# Mutating a nanobody against a YbbR-like protein

The target is a YbbR-like protein from Desulfobacterales, possibly a single domain of it.

Target sequence: MLQGNLQKFADIRPKRIILRGSPGQTIKAQVEITPRIKYPFKIISAMATQRKYIKFSIADAKKSNSGSYVLTVENLKKEIGRYNDVIYLKTDSKLRPAIPIYVIGNILSIPSNREK

Starting nanobody, numbered sequentially along the chain: QVQLVESGGGLVQAGGSLRLSCAASGRTDGTKAMGWFRQAQGKEREFVATINLSGGRTYYTNSVKGRFTISRDDATNTVYLQMNSLKPEDTAIYYCAALEGELVPPGIRPNYFDYWGQGTQVTVSS

Folding the sequences together gives this model.
Amino acid sequence: MLQGNLQKFADIRPKRIILRGSPGQTIKAQVEITPRIKYPFKIISAMATQRKYIKFSIADAKKSNSGSYVLTVENLKKEIGRYNDVIYLKTDSKLRPAIPIYVIGNILSIPSNREK
Amino acid sequence: QVQLVESGGGLVQAGGSLRLSCAASGRTDGTKAMGWFRQAQGKEREFVATINLSGGRTYYTNSVKGRFTISRDDATNTVYLQMNSLKPEDTAIYYCAALEGELVPPGIRPNYFDYWGQGTQVTVSS
């Protein structure tokens, strides 16, 4: 019956991934996911819902005894525009079988002189 | 809907080799991990080997390390298990399995996988 918000089960820092930059730039961001001691779990798989404009990797943090994970996400969009995606982290927890990591992409023109 | 078709099983003497193949078809664009499990008579299905299709990272159960090699052919959506130095305890039905998304080890279990083949028998005689 401990149906709570995600913060009860994991510390997620930052709370979401924002990929902001201009076409042609390498745009990456990271989030760290740490299970709360009260609700231990393992992440067993990860999948992006849209899969069009991002690639990602996830690994245990290795230097942490807390079972932390680092999720790294990179923009693949080559044109100006905005997009959203969600990376679902599947867990072995019956209480929180899936953890959504929200991704916002915002690919903008270069502000000062777009045309050169 | 992903379909998996295994082949390459059979009877082989101890010390011999076999190569299993698993061809994937259907909607495979979300399938980012494939692998092999095995089930000996009277035992639970156990993890043997997996490969994450992005980057080619592989994982093996301890008892097969150095003897078995998992690999893939992206052009044909086929995953292989090369089994060398076979032992009688390797006798089992070998199942191909596939997972939507990237696998994050350790602790690889059968119920994590979304799609399964029919299995192919491997029998290693002494």

All structures and binding effects here are predictions from modelled interfaces, not measurements.

## Round 1: E100Y, L103F and Y112R

Per the model, these three CDR3 mutations move binding downward. In the parent sequence, which is kept, E100 and L103 graze the target strand around S45, and Y112 rests against target I44. The variant has no reliable pose, so the fault cannot be localized.

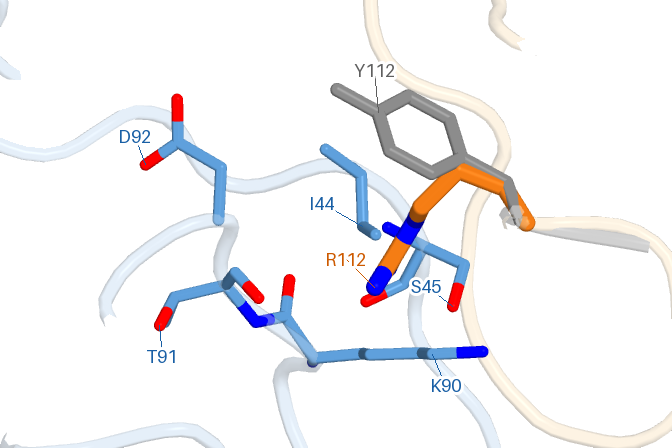
Y112R overlaid on the parent pose, with the old side chain gray, the new one orange, and target residues including I44 and D92 blue. Throughout, dashed lines are the polar contacts of just the one model drawn; some don't hold up in repeat predictions, and the text doesn't count them.

## Round 2: G30R

G30R, in CDR1, is likely an improvement. Glycine only brushes target M47, whereas arginine packs against it, and binder P106 gains contact with target D60. The added packing apparently outweighs the cost of a positive charge near target R51. G30R joins the parent sequence.

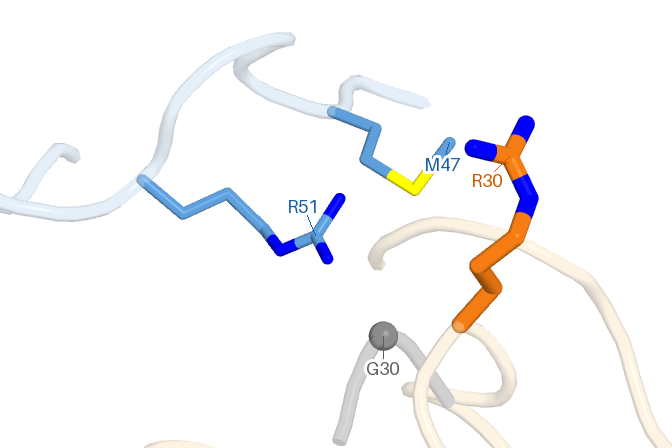
G30R with target M47 and R51.

## Round 3: Y112A

Predicted affinity after Y112A, in CDR3, stands far below that of the parent sequence. Alanine still meets target I44, but probably covers it less well than a ring. Elsewhere, binder D29 loses its salt bridge to target R51. New contacts from binder E102 and R109 to target F56 and D92, respectively, do not compensate, and tyrosine stays.

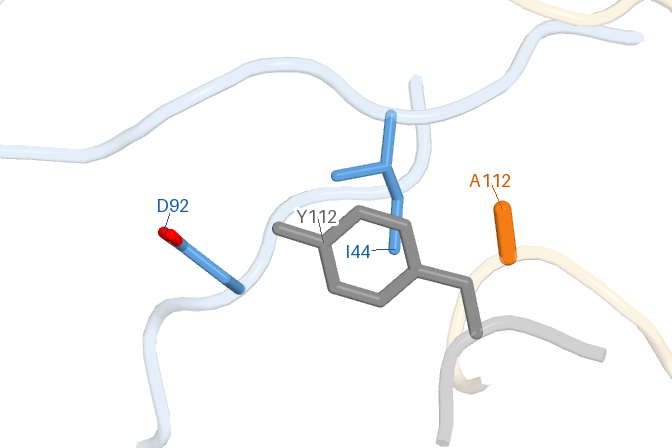
Y112A with target I44 and D92.

## Round 4: R30N, K32R and G55D

With R30N and K32R in CDR1 and G55D in CDR2, the nanobody is predicted to bind much more weakly. Of the original residues, only R30 touches the target steadily, at M47. No dependable pose emerges to separate the effects, and all three mutations are dropped.

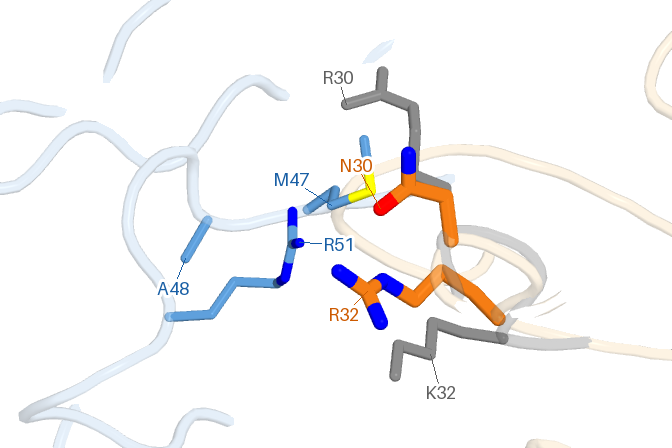
R30N and K32R overlaid on the parent pose, with target M47, A48 and R51.

## Round 5: L103P

Introducing L103P into CDR3 is expected to raise binding greatly. Proline, like leucine, only skims target I44 and S45, though it also grazes I58. The larger changes lie around it: binder E102 packs on target F56, V104 reaches target A59, and Y112 hydrogen-bonds to target D92. Some packing on target S45 and D60 is lost.

Proline restricts backbone rotation, so it may hold the loop in a shape that seats its neighbors better. L103P enters the parent sequence.

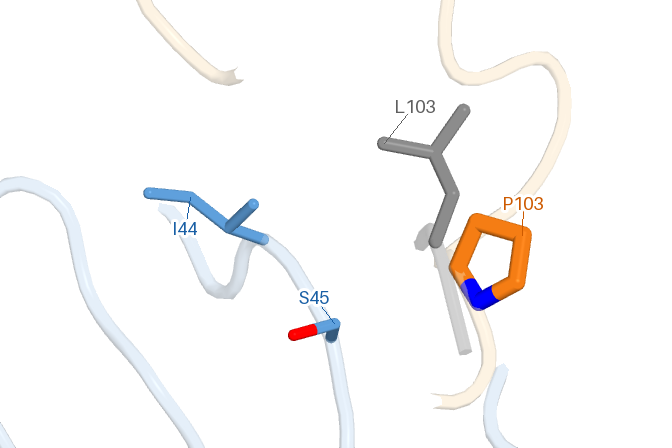
L103P with target I44 and S45.

## Round 6: P103F

With P103F, binding is expected to fall steeply relative to the parent sequence. Proline's light contacts give way to an uncertain pose. This suggests that backbone shape matters more here than hydrophobic bulk, and proline is retained.

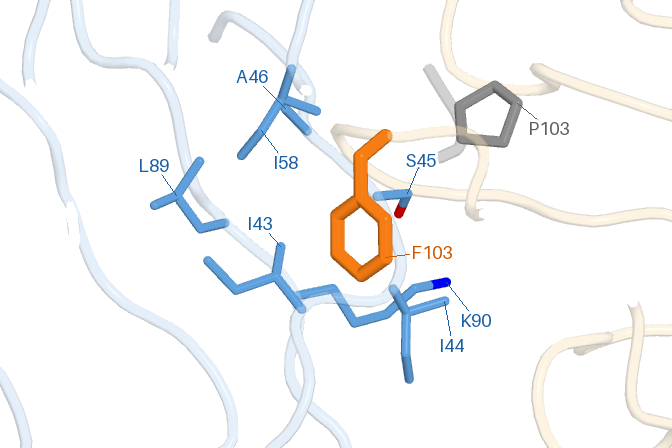
P103F overlaid on the parent pose, with target residues including I44, S45 and I58.

## Round 7: R30K, E100G and G101R

Modelled binding moves sharply downward after these mutations, and they are discarded. In the parent, R30 packs on target M47, E100 makes backbone hydrogen bonds with target S45 and K90, and G101 lies lightly along the strand. Shifting a glycine could reshape CDR3, but without a reliable pose that remains conjecture.

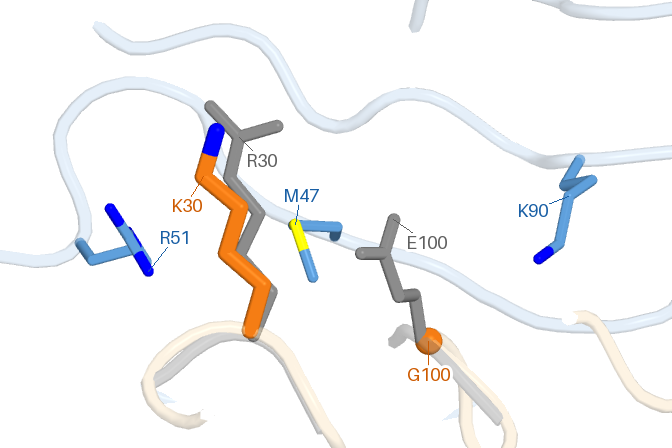
E100G and R30K overlaid on the parent pose, with target M47, R51 and K90.

## Round 8: D29G, E100K and P105R

This combination is likely a setback. G29 cannot form the salt bridge to target R51. K100 keeps the backbone bond to target S45 and packs on M47, but loses the bond to K90. R105 trades packing on target A59 for a salt bridge with D60, close to the positive K42. The binder grows more positive beside several basic target residues, which may explain the decline. The parent stands.

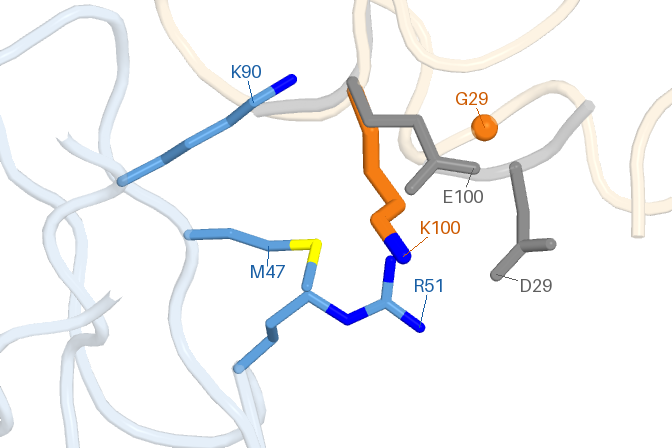
E100K and D29G with target M47, R51 and K90.

## Round 9: E102R

Computed affinity after E102R stands far below the parent's, so glutamate stays. E102 pairs its backbone with target A46 and packs on F56. Arginine could in principle make the same backbone bond, yet no settled pose is found, suggesting that the side chain matters too.

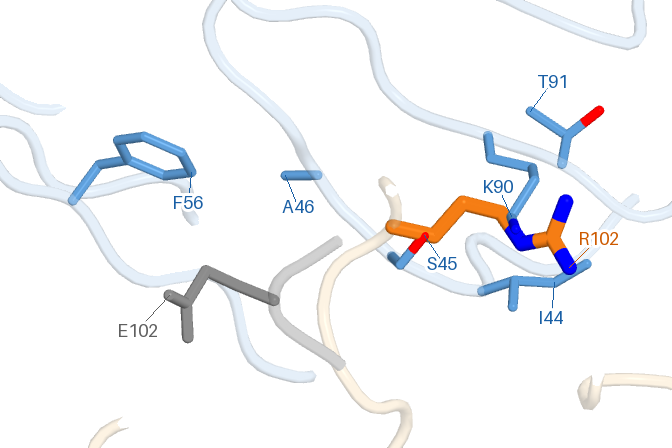
E102R overlaid on the parent pose, with target residues including A46, F56 and K90.

## Round 10: V104S

The V104S nanobody is predicted to bind far more weakly and is set aside. V104 nestles among target I43, I44, I58, A59 and Y69 while its backbone hydrogen-bonds to I44. Small, polar serine presumably cannot fill this hydrophobic site, and the pose becomes uncertain.

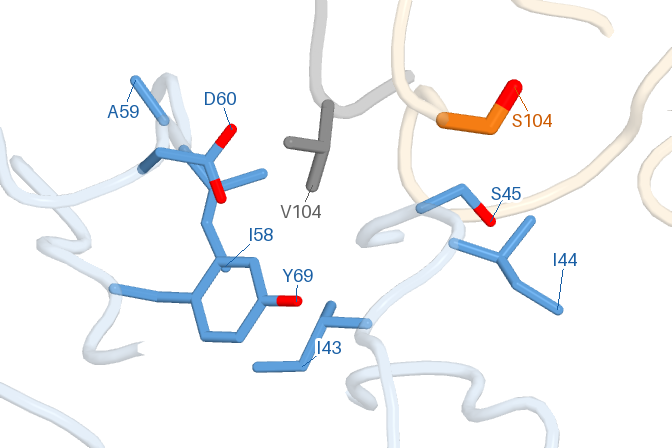
V104S overlaid on the parent pose, with target residues including I43, I58 and Y69.

## Round 11: D29L, L99M and P103L

Introducing these mutations is expected to lower binding greatly, and none is kept. L29 loses touch with target R51, while M99 remains peripheral, like the leucine before it. The contacts with target F56, A59 and D92 that arrived with P103 vanish. That fits a shaping role for proline, though the missing salt bridge may also contribute.

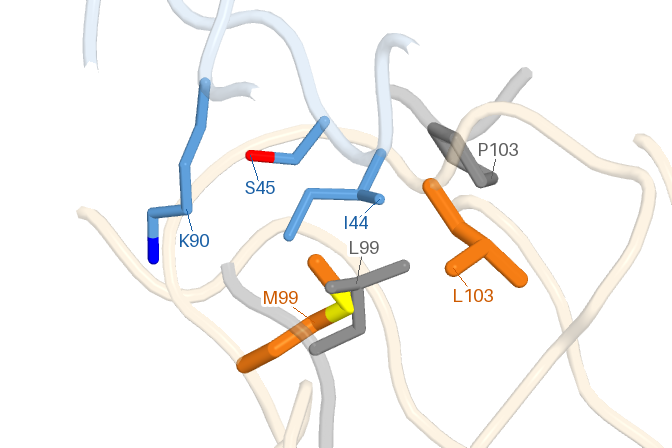
L99M and P103L with target I44, S45 and K90.

## Round 12: R30G, P103L and P105V

For this variant, binding is expected to decrease steeply, leaving the parent unchanged. G30 gives up packing on target M47, L103 only grazes the strand, and V105 meets target I44 instead of A59. Binder E100 also loses its bond to target S45. Two earlier gains are undone together, so the share due to P105V is unknown.

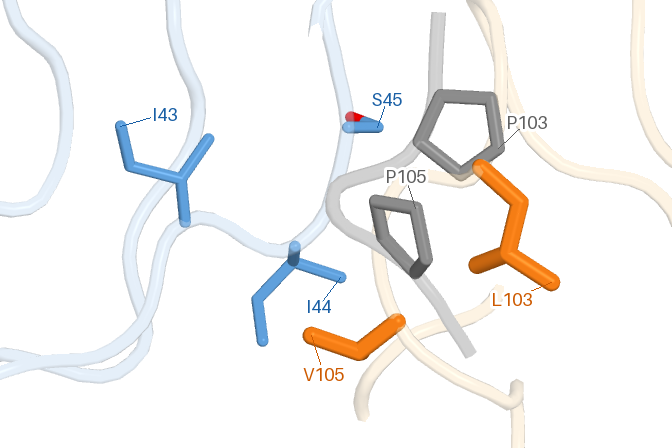
P105V and P103L, with the parent overlaid on the new pose, beside target I43, I44 and S45.

## Round 13: E102I, V104T and D114V

Per the model, binding drops sharply with these CDR3 mutations, which are not adopted. They alter both residues that pair backbones with the target strand and remove D114's salt bridge to target K90. Threonine has valine's shape but brings a hydroxyl to a hydrophobic site. With no trustworthy pose, any of the three could be responsible.

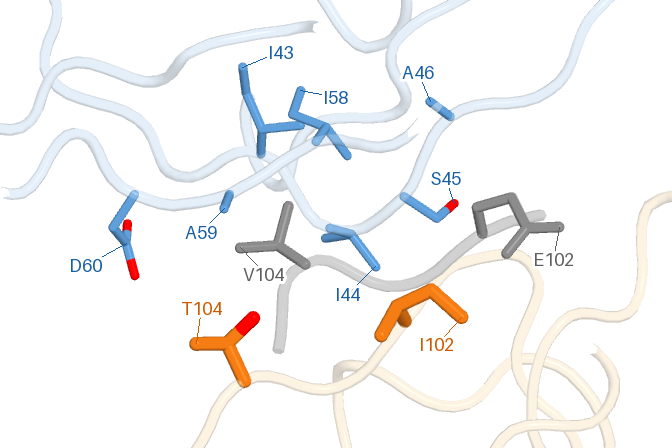
V104T and E102I overlaid on the parent pose, with target residues including I44, A46 and I58.

## Round 14: R30E

R30E is likely a setback, and arginine stays. Glutamate preserves packing on target M47 and replaces the like-charge approach to R51 with packing and a salt bridge. These contacts look favorable and do not explain the loss.

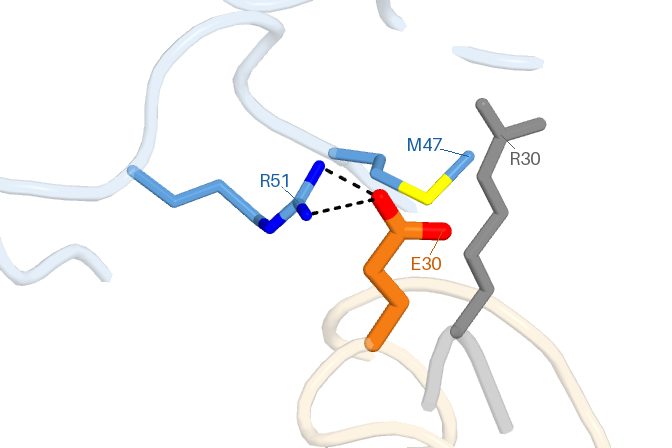
R30E with target M47 and R51.

## Round 15: R30N, G107V and Y112F

Predicted affinity after these mutations stands above that of the parent sequence. N30 still packs on target M47 and hydrogen-bonds to R51, removing a like-charge pairing. F112 loses the hydrogen bond to target D92 but packs on K42 as well as I44. Binder R109 also settles against target K42 despite their shared charge. V107, like glycine, makes no lasting contact.

A neutral partner for R51 and broader ring packing are plausible benefits, but neither is isolated. All three mutations are carried forward.

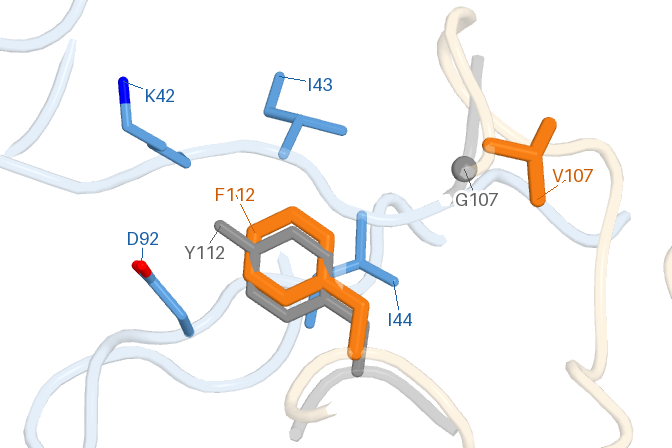
Y112F and G107V with target K42, I43, I44 and D92.

## Round 16: P103L, P105V and F112Y

This nanobody is modelled to bind far more weakly, and the parent is kept. The mutations replace F112, which packs on target K42 and I44, and both prolines flanking V104. No reliable pose results. Since earlier parents accommodate Y112, a loosened loop is the likelier cause.

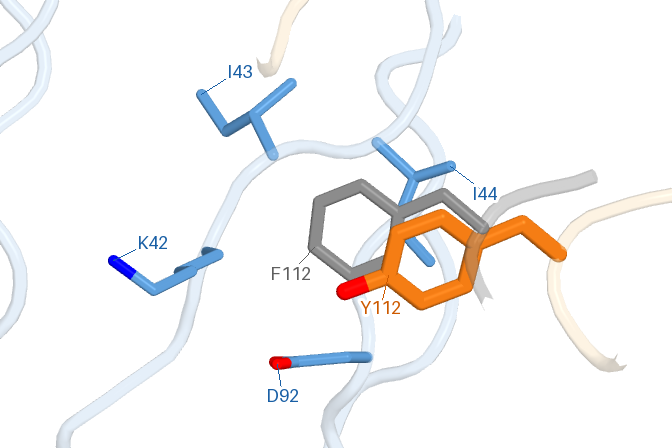
F112Y with target K42, I43, I44 and D92.

## Round 17: E100H

Introducing E100H is predicted to lower binding greatly, so it is rejected. E100 makes backbone hydrogen bonds with target S45 and K90, while the histidine variant lacks a settled pose. Lysine here retains a pose in round 8, so charge alone is an incomplete explanation. The ring may fit poorly.

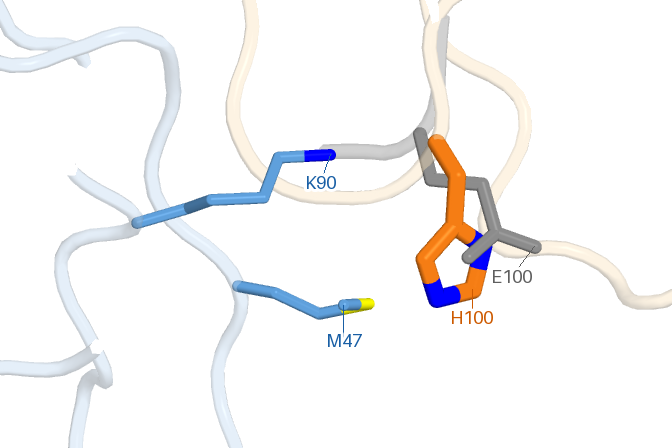
E100H overlaid on the parent pose, with target M47 and K90.

## Round 18: E102W

Once E102W is introduced, binding is expected to fall far below the parent's. Glutamate's contacts with target A46 and F56 give way to an uncertain pose. Tryptophan, like arginine, is larger and lacks the negative charge, and either difference could matter. E102 remains.

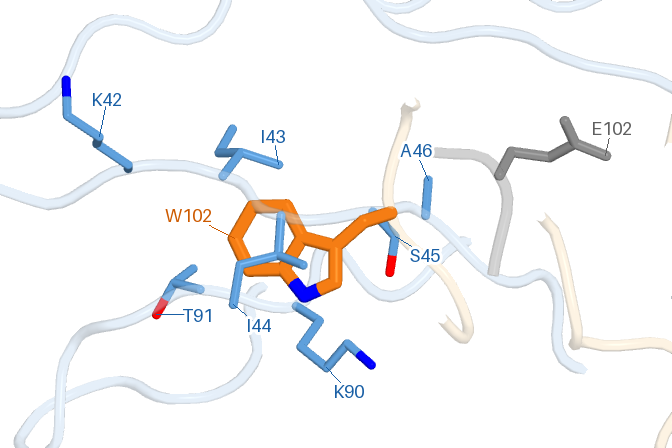
E102W overlaid on the parent pose, with target residues including S45, A46 and K90.

## The resulting design

The best design comes from round 15 and differs from the start by G30N, L103P, G107V and Y112F. Its interface is modelled with confidence, and its predicted binding is far stronger.

Final sequence: QVQLVESGGGLVQAGGSLRLSCAASGRTDNTKAMGWFRQAQGKEREFVATINLSGGRTYYTNSVKGRFTISRDDATNTVYLQMNSLKPEDTAIYYCAALEGEPVPPVIRPNFFDYWGQGTQVTVSS

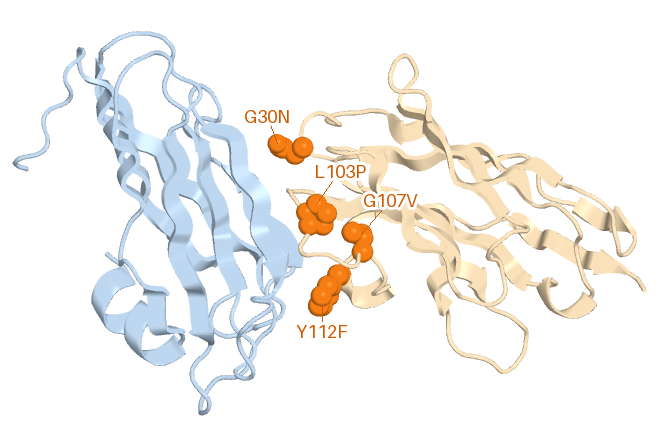
The final complex, with the target pale blue, the binder pale orange and the side chains that differ from the start as orange spheres.

## What this target wants from a binder

The predictions favor a CDR3 that lies along the target strand from I44 to A46, held by backbone hydrogen bonds from binder E100, E102 and V104. Position 104 calls for a nonpolar side chain against target I43, I58, A59 and Y69. Proline is preferred at 103, probably for loop shape, and an aromatic ring at 112 covers target I44.

Around this core, the favored design pairs binder D29 with target R51 and binder D114 with target K90, though neither is mutated alone. Position 30 benefits from packing on target M47, with asparagine in the best combination.

The predictions argue against serine at 104, alanine at 112, leucine or phenylalanine at 103, histidine at 100, and arginine or tryptophan at 102. They also caution against counting on a new salt bridge: E30 forms one and still lowers predicted binding.